A methionine exposed on a helix marked this site on the target, a bacterial SRPBCC domain-containing protein. Around it lay a largely nonpolar surface of helix, loops and one strand.

Target sequence: MTAPIQATTTRTTFRMSTAVSAEIAAPPAAVWALLTDVAAQRRWNSTLTNIDGEIAAGGTVSLVAVASPGRTFKLKVSDVVAGEQMAWSDGFAPMFRGVRTFRLTALPAGGTRFAMDEVFAGLMLPMIAGSLPDFVPIFEAYAADLKRAAETGV

Starting 90-residue minibinder: DEFKDKLEEFLDKFVELFDDDDELIKRLKKSIEELEEYKEALEEKIEENEDNEKAVKALKKEIKLVDDIIEILKEYVLKYKFKKKEEEEQ

Here is the predicted structure of the unmutated complex.
């Protein structure tokens, strides 16, 4: 029996952060393969209507989110340590920039702790925040989808 | 000048998210309000850090940036108020 997947959002005037974590009964390499394969993402990730590009160091990812139909987000992939972490980012600092960070930590019993957070920051956040979706249920679905995909693909 | 162009490009994309100019204008005004409050907080920090020349210089640079943003946001408020008035008169 595992703890329920819960996300939280923290907001100040010019910074908003949403974070989620989940324990996944699969090794980090298996979870990483699902995170970094755009074709797999299109299959397991219910929060996206599409995703294309290359999820690798120096790559670019283009995606369309269910919560923001009609908008394509183009994200730069950075900070990649295979099987452990990566970041996706876009924006124009100091106006508005988003950074999504993925982290995988091996658990003693052979599973993985998945953590994902996204930070939006900038002077334009007060103007933009009312147009952003509630990321809590989105992040919870993201983590739950990944967990399901990783655990059923044993 | 490059900064102004990038901010206007960003704002033009943001404006496209709104079907209702009244909601857009309210959002722009709210942002101006919060930026003015932030500017006041920065001015208080300058007073708290008067002996730290590096900190004061950084805070004044931030205030200038905030002022530039506020000025542009006010231009957008006027633009969409004027657009709305023209549409109602036609």
């Amino acid at each position: 029996m595992t703890a329920p997947i819960q996300a939280t959002t923290t907001r100040t005037t010019f910074r908003m952060s949403t974070a989620v974590s989940a324990e996944i009964a699969a090794p980090p390499a298996a979870v990483w393969a699902l995170l970094t394969d755009v074709a797999a993402q299109r299959r397991w990730n219910s929060t996206l209507t599409n995703i294309d590009g290359e999820i690798a160091a120096g790559g670019t990812v283009s995606l369309v989110a269910v919560a923001s139909p009609g908008r394509t987000f183009k994200l730069k992939v950075s900070d990649v340590v295979a099987g452990e972490q990566m970041a996706w980012s876009d924006g124009f600092a100091p106006m508005f920039r988003g950074v999504r960070t993925f982290r995988l930590t091996a658990l003693p019993a052979g599973g993985t702790r998945f953590a994902m957070d996204e930070v939006f920051a900038g002077l334009m956040l007060p103007m933009i925040a009312g147009s952003l979706p509630d990321f809590v249920p989105i992040f919870e679905a993201y983590a739950a989808d990944l967990k399901r995909a990783a655990e059923t693909g044993v | 000048d490059e900064f102004k162009d990038k901010l206007e490009e960003f704002l033009d994309k943001f404006v496209e998210l709104f079907d209702d100019d009244d909601e857009l204008i309210k959002r722009l005004k709210k942002s101006i309000e919060e930026l003015e409050e932030y500017k006041e907080a920065l001015e208080e920090k300058i007073e708290e850090n008067e002996d730290n020349e590096k900190a004061v210089k950084a805070l004044k640079k931030e205030i200038k940036l905030v002022d530039d943003i506020i000025e542009i946001l006010k231009e957008y408020v006027l633009k969409y108020k004027f657009k709305k008035k023209e549409e109602e008169e036609q």

All structures and binding effects were predictions from modelled interfaces, and none was measured. The binder's first helix faced target Phe92, Met95 and Met124, its second ran past target Met127 and Pro126 to target Phe14, and its third met target Pro94 and Leu123. Each mutant was made from the best design so far, called the template, and all replacements were in the binder.

## Mutant 1

Leu35→Asn altered a second-helix residue resting on target Phe14 and Leu123, while Val77→Leu altered a third-helix residue with no steady target contact. Carrying both, the modelled complex appeared far more stable than the starting one, and this mutant became the template. Asn35 kept the target Phe14 contact and hydrogen-bonded to the backbone of target Leu123. Satisfying a polar group amid nonpolar side chains plausibly helped, although Leu77, still away from the target, may have contributed.

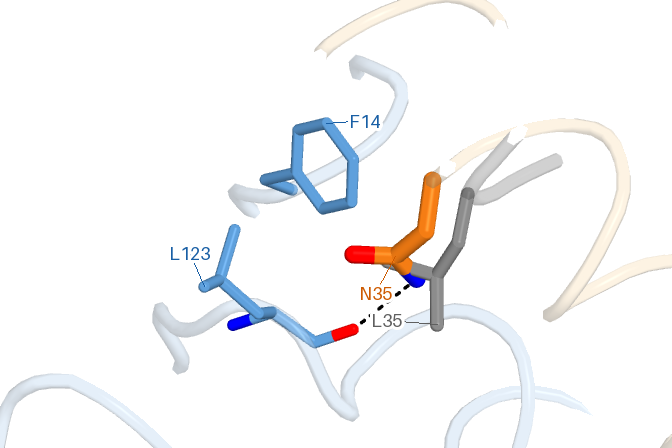
Leu35→Asn near target Phe14 and Leu123, with the old side chain gray, the new one orange and target residues blue. In every panel, a dashed line is a polar contact in that particular model; the text follows the consensus of the predictions, so the two can differ.

## Mutant 2

This mutant combined Phe14→Tyr, Leu17→Gln, Ser31→Ile and Glu34→Gln. Binder Phe14 had lain against target Met127, Ile128 and Ser131, and Leu17 had grazed target Arg71. Ser31 had met target Met127, and Glu34 target Thr13 and Pro126. Introduced into the template, the set produced a large predicted loss in binding. The binder could not be placed reliably, leaving the cause unresolved.

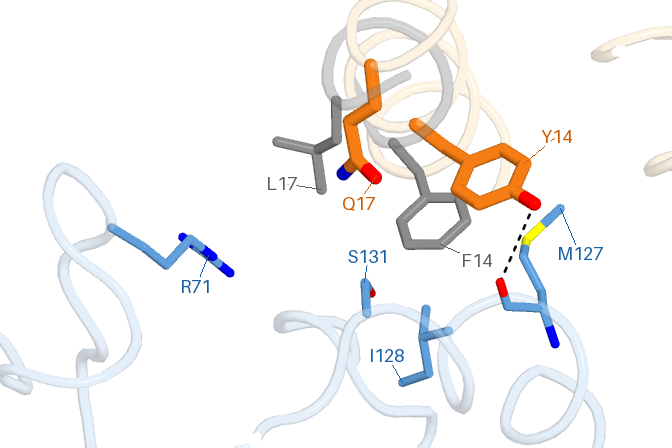
Phe14→Tyr and Leu17→Gln with target Arg71, Met127, Ile128 and Ser131.

## Mutant 3

Asn35→Trp and Tyr38→Leu changed two second-helix residues that both contacted target Phe14 and Leu123. Versus the template, this variant was predicted to be much the weaker binder. No dependable pose emerged. Tryptophan's bulk may have been hard to fit where the small amide had reached the target backbone.

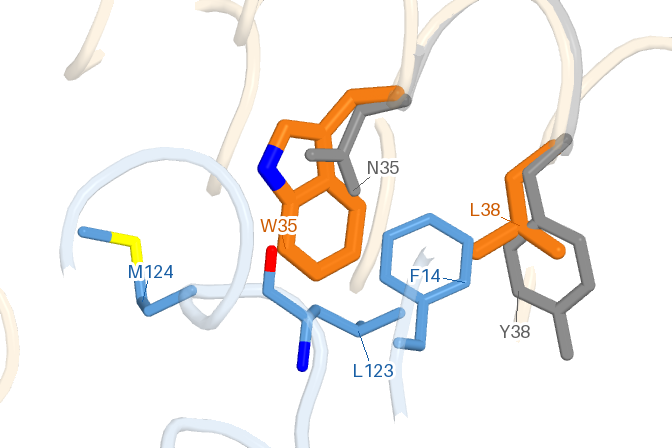
Asn35→Trp and Tyr38→Leu, laid onto the template's pose, with target Phe14, Leu123 and Met124.

## Mutant 4

Phe3→Met removed a ring touching target Phe92, Pro94 and Met95. Arg27→Tyr removed a side chain that lay along the target helix, hydrogen-bonding to Ser131 and the Met127 backbone. With this pair, predicted binding suffered greatly. Met3 reached only target Met95, and Tyr27 touched target Met127 and Gly130 but made neither hydrogen bond. Either loss could have mattered.

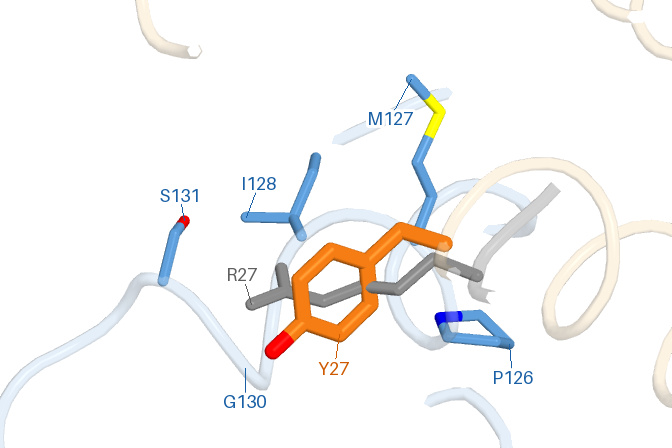
Arg27→Tyr beside target Pro126, Met127, Ile128, Gly130 and Ser131.

## Mutant 5

Leu11→Gly and Leu17→Phe altered first-helix residues that had, respectively, rested on target Met124 and brushed target Arg71. Carrying them, the modelled complex appeared far less stable than the template's. Phe17 met target Arg71 and Ser131, but Gly11 had no lasting contact. Glycine probably left a gap and weakened the helix.

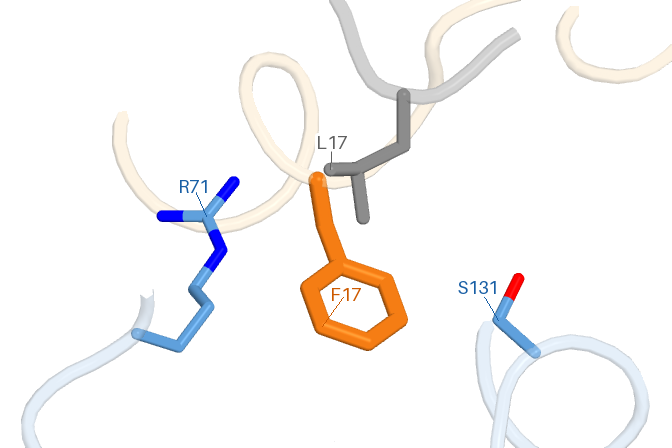
Leu17→Phe with target Arg71 and Ser131.

## Mutant 6

Leu7→Ile changed a contact with target Met95 and Met124, and Phe18→Gln changed a loop residue skimming target Ser131. Together they produced essentially no net change in predicted binding, and the template was retained. Ile7 held only target Met95, while Gln18 stayed peripheral. New contacts, including binder Phe10 with target Phe96, may have compensated.

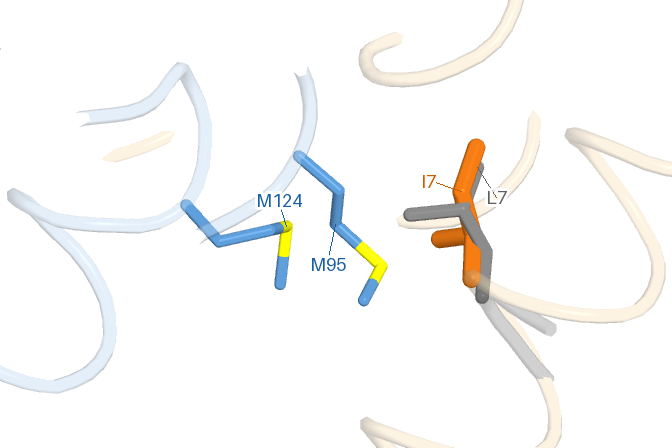
Leu7→Ile with target Met95 and Met124.

## Mutant 7

Lys6→Arg altered a contact with target Phe92, and Arg27→Glu reversed the charge of the residue bonded to target Met127 and Ser131. Versus the template, this variant was probably a far weaker binder, and its predicted placement was unreliable. Glutamate cannot donate hydrogen bonds as arginine does, making it the likelier cause.

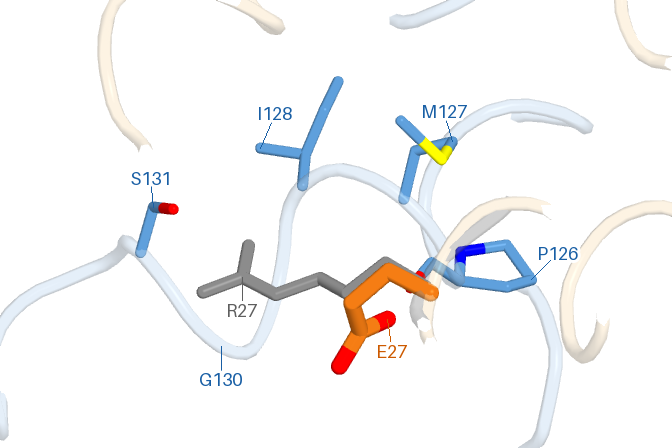
Arg27→Glu, laid onto the template's pose, beside the target segment from Pro126 to Ser131.

## Mutant 8

This mutant carried Leu17→Arg, Phe18→Ile, Leu24→Val and Ser31→Thr. The first three positions had only grazed target Arg71, Ser131 and Met127, respectively, whereas Ser31 sat against target Met127. Predicted binding improved, and this became the template. Thr31 contacted target Met124, Pro126 and Met127 and hydrogen-bonded to the Met127 backbone. Its combination of methyl and hydroxyl groups seemed well suited here, though its effect was not isolated. Ile18 and Val24 remained marginal, and Arg17 put a like charge beside target Arg71.

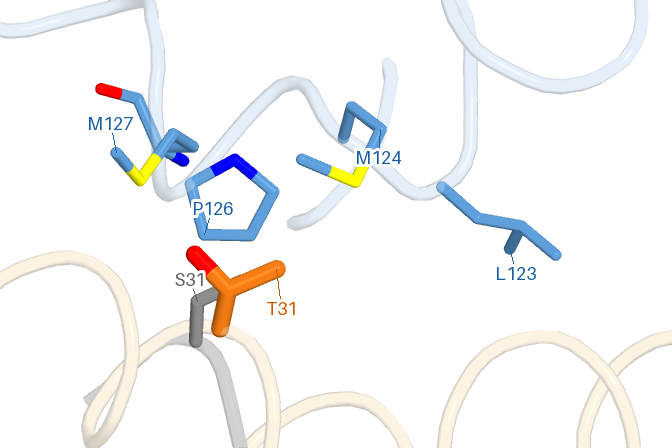
Ser31→Thr with target Leu123, Met124, Pro126 and Met127.

## Mutant 9

Phe14→Ala removed the binder ring lying on target Met127, Ile128 and Ser131. Glu34→Asp shortened a side chain touching target Thr13, Phe14 and Pro126. Carrying both, the modelled complex appeared more stable, and this mutant became the template. Asp34 kept all three partners, while Ala14 hardly reached target Met127 and Ile128. The contacts did not explain the gain.

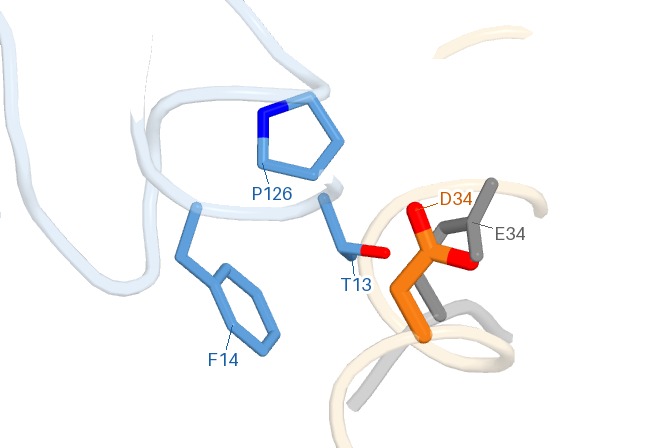
Glu34→Asp with target Thr13, Phe14 and Pro126.

## Mutant 10

Lys6→Arg was paired with Tyr38→Leu, at positions contacting target Phe92 and target Phe14 and Leu123, respectively. Introduced into the template, they produced no appreciable change in predicted binding and were not kept. Arg6 still met target Phe92, and Leu38 kept only target Phe14. This tolerance pointed to Trp35 and Glu27 as the probable liabilities in mutants 3 and 7.

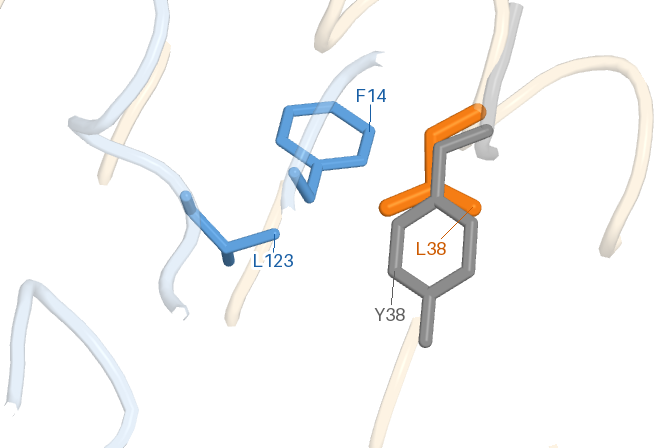
Tyr38→Leu with target Phe14 and Leu123.

## Mutant 11

Leu65→Tyr and Leu73→Phe enlarged third-helix residues, the first touching target Pro94 and Leu123 and the second target Met124. Versus the template, this variant was probably an equally good binder, and it was set aside. Tyr65 lost target Leu123, whereas Phe73 added target Met127. Binder Thr31 also lost some packing, so gains and losses may have cancelled.

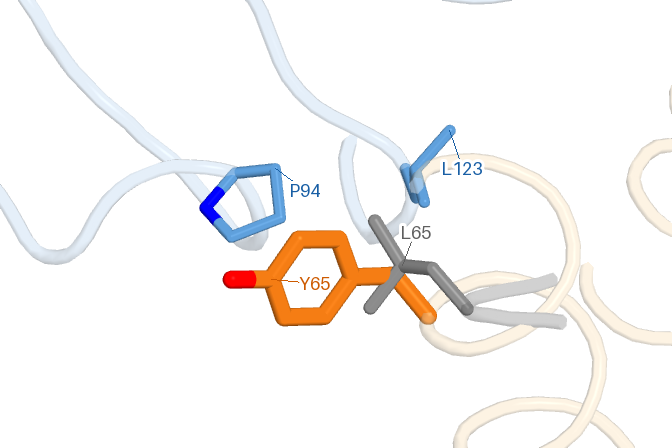
Leu65→Tyr with target Pro94 and Leu123.

## Mutant 12

This mutant combined Ala14→Glu, Arg17→Gln, Lys30→Val and Asn35→Lys. Ala14 had skimmed target Met127 and Ile128, Arg17 had neighboured target Arg71, and Lys30 had brushed target Pro126. Asn35 had contacted target Phe14 and the target Leu123 backbone. Predicted binding suffered severely. Glu14 formed a salt bridge with target Arg71, and Lys35 kept the backbone bond. However, the binder shifted and its first helix lost contacts with target Met95, Met124 and Met127, which probably outweighed the new charge pair.

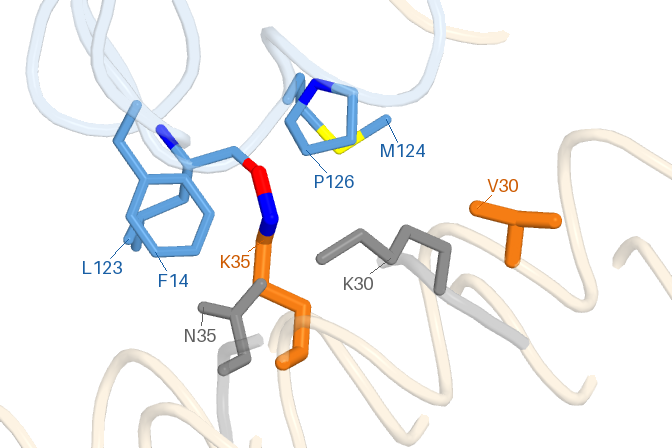
Asn35→Lys and Lys30→Val with target Phe14, Leu123, Met124 and Pro126.

## Mutant 13

Phe3→Trp and Lys6→Arg changed two residues resting on target Phe92, with Phe3 also touching target Met95. Carrying them, the modelled complex appeared about as stable as the template's, and neither was adopted. Trp3 kept only target Met95, but Arg6 and now binder Phe10 contacted target Phe92, perhaps making up the difference.

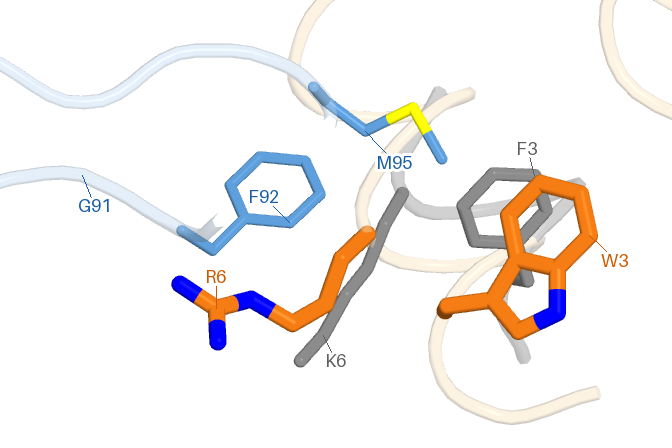
Phe3→Trp and Lys6→Arg with target Gly91, Phe92 and Met95.

## Mutant 14

The replacements were Leu7→Phe, Phe10→Leu, Arg27→Lys and Tyr38→Phe. Leu7 had touched target Met95 and Met124, and Phe10 target Phe96, Met124 and Ile128. Arg27 had bonded to the target helix, and Tyr38 had met target Phe14 and Leu123. The set produced a large predicted loss in binding, with no trustworthy pose. Leucine may have underfilled the space around position 10, and lysine may have been unable to reproduce arginine's two bonds.

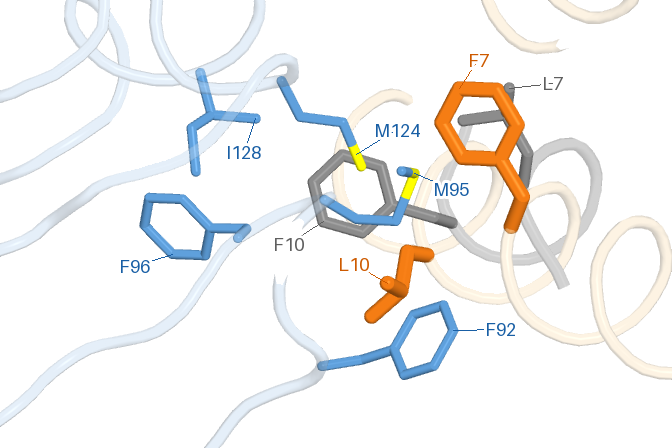
Phe10→Leu and Leu7→Phe with target Phe92, Met95, Phe96, Met124 and Ile128.

## Mutant 15

This mutant carried Lys6→Trp, Ile18→Phe, Val24→Trp and Arg27→Val. Lys6 had contacted target Phe92, Ile18 and Val24 had grazed target Met127, and Arg27 had bonded to target Met127 and Ser131. Versus the template, it was predicted to be a much weaker binder. Trp6 added target Met95, and Trp24 and Val27 rested on target Met127. This packing apparently could not replace Arg27's hydrogen bonds, even with binder Arg17 now bonding to target Ser131.

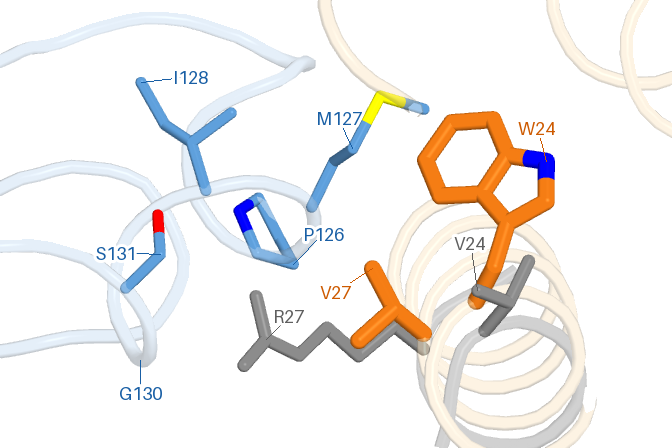
Arg27→Val and Val24→Trp beside the target segment from Pro126 to Ser131.

## Mutant 16

Phe3→Tyr, Phe10→Leu, Ile18→Leu and Leu73→Arg were introduced together. Phe3 had met target Phe92 and Met95, Phe10 target Phe96, Met124 and Ile128, and Leu73 target Met124, while Ile18 had been peripheral. Predicted binding suffered heavily, and the pose was uncertain. Both the smaller residue at position 10 and a charge facing target Met124 were plausible causes.

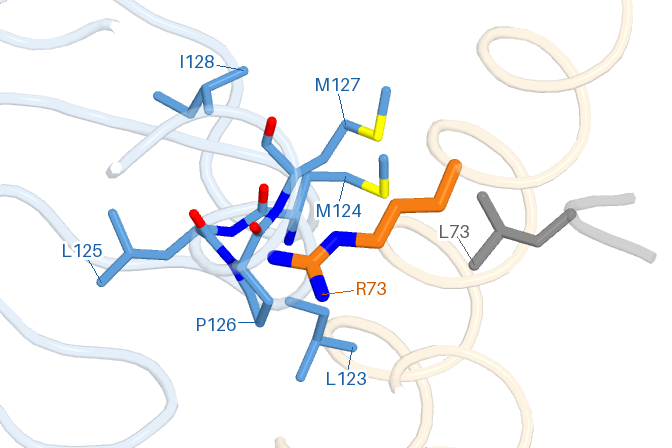
Leu73→Arg, laid onto the template's pose, beside the target segment from Leu123 to Ile128.

## Mutant 17

This mutant combined Phe3→His, Leu7→Phe, Leu11→Trp and Ile18→Leu. Phe3 had touched target Phe92 and Met95, Leu7 target Met95 and Met124, and Leu11 target Met127, which Ile18 only brushed. The modelled complex appeared about as stable as that of the template, which was retained. His3 made little contact and Leu18 stayed marginal, but Phe7 and Trp11 preserved their positions' partners, suggesting room for larger nonpolar groups.

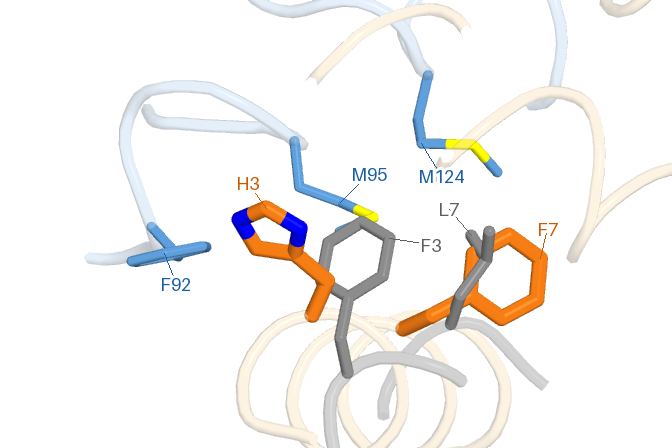
Leu7→Phe and Phe3→His with target Phe92, Met95 and Met124.

## Mutant 18

The replacements were Phe3→Trp, Tyr38→Leu, Val66→Ile and Tyr76→Phe. Phe3 had contacted target Phe92 and Met95, and Tyr38 target Phe14 and Leu123. Val66 had skimmed target Leu123, and Tyr76 had no steady partner. Introduced into the template, they produced essentially no net change in predicted binding and were not adopted. Trp3 kept target Met95 and Leu38 kept target Phe14, which apparently sufficed, while Ile66 and Phe76 gained nothing.

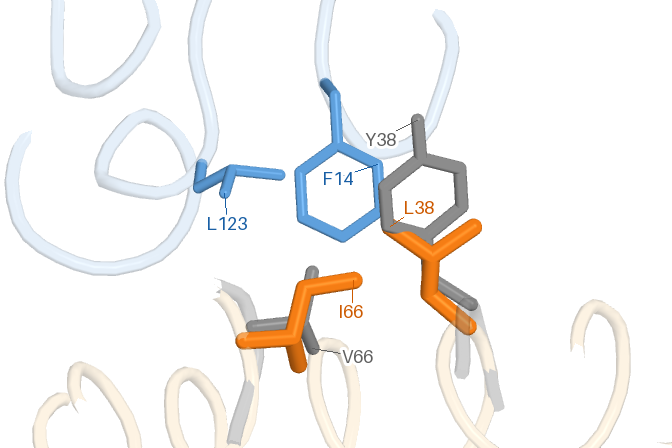
Tyr38→Leu and Val66→Ile with target Phe14 and Leu123.

## Final design

Mutant 9 was the best overall, with a confidently modelled interface and far better predicted binding than the start. It carried Phe14→Ala, Leu17→Arg, Phe18→Ile, Leu24→Val, Ser31→Thr, Glu34→Asp, Leu35→Asn and Val77→Leu.

Final sequence: DEFKDKLEEFLDKAVERIDDDDEVIKRLKKTIEDNEEYKEALEEKIEENEDNEKAVKALKKEIKLVDDIIEILKEYLLKYKFKKKEEEEQ

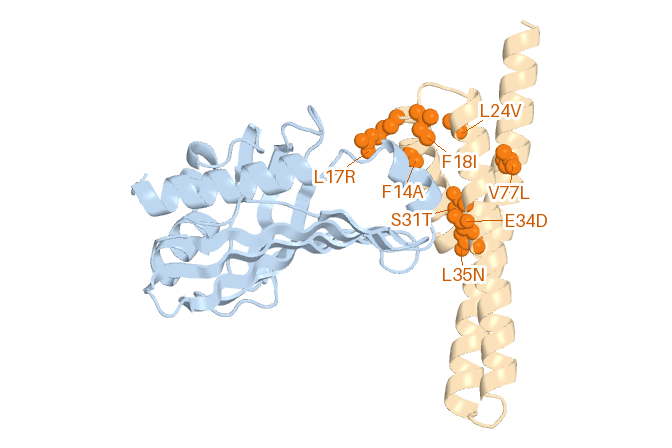
The final complex, with the target pale blue, the binder pale orange and side chains that differ from the start as orange spheres.

The predictions favored nonpolar packing combined with hydrogen bonds to the target backbone, although no replacement was tested alone. On the second helix, they favored Arg27 bonding to target Met127 and Ser131, Thr31 to the target Met127 backbone, and the compact Asn35 to the target Leu123 backbone. Asp34 lay beside target Pro126. On the first helix, they favored Phe10 against target Phe96, Met124 and Ile128, sizeable nonpolar residues at positions 7 and 11, and a small one at 14. Nonpolar residues at 65, 69 and 73 covered target Pro94, Leu123 and Met124, while positions 3, 6, 18 and 38 tolerated some variation.

The predictions disfavored every mutant that replaced Arg27 or Asn35, shrank Phe10, or placed glycine at 11 or arginine at 73. A salt bridge to target Arg71 did not rescue a design that lost packing on the target's methionines.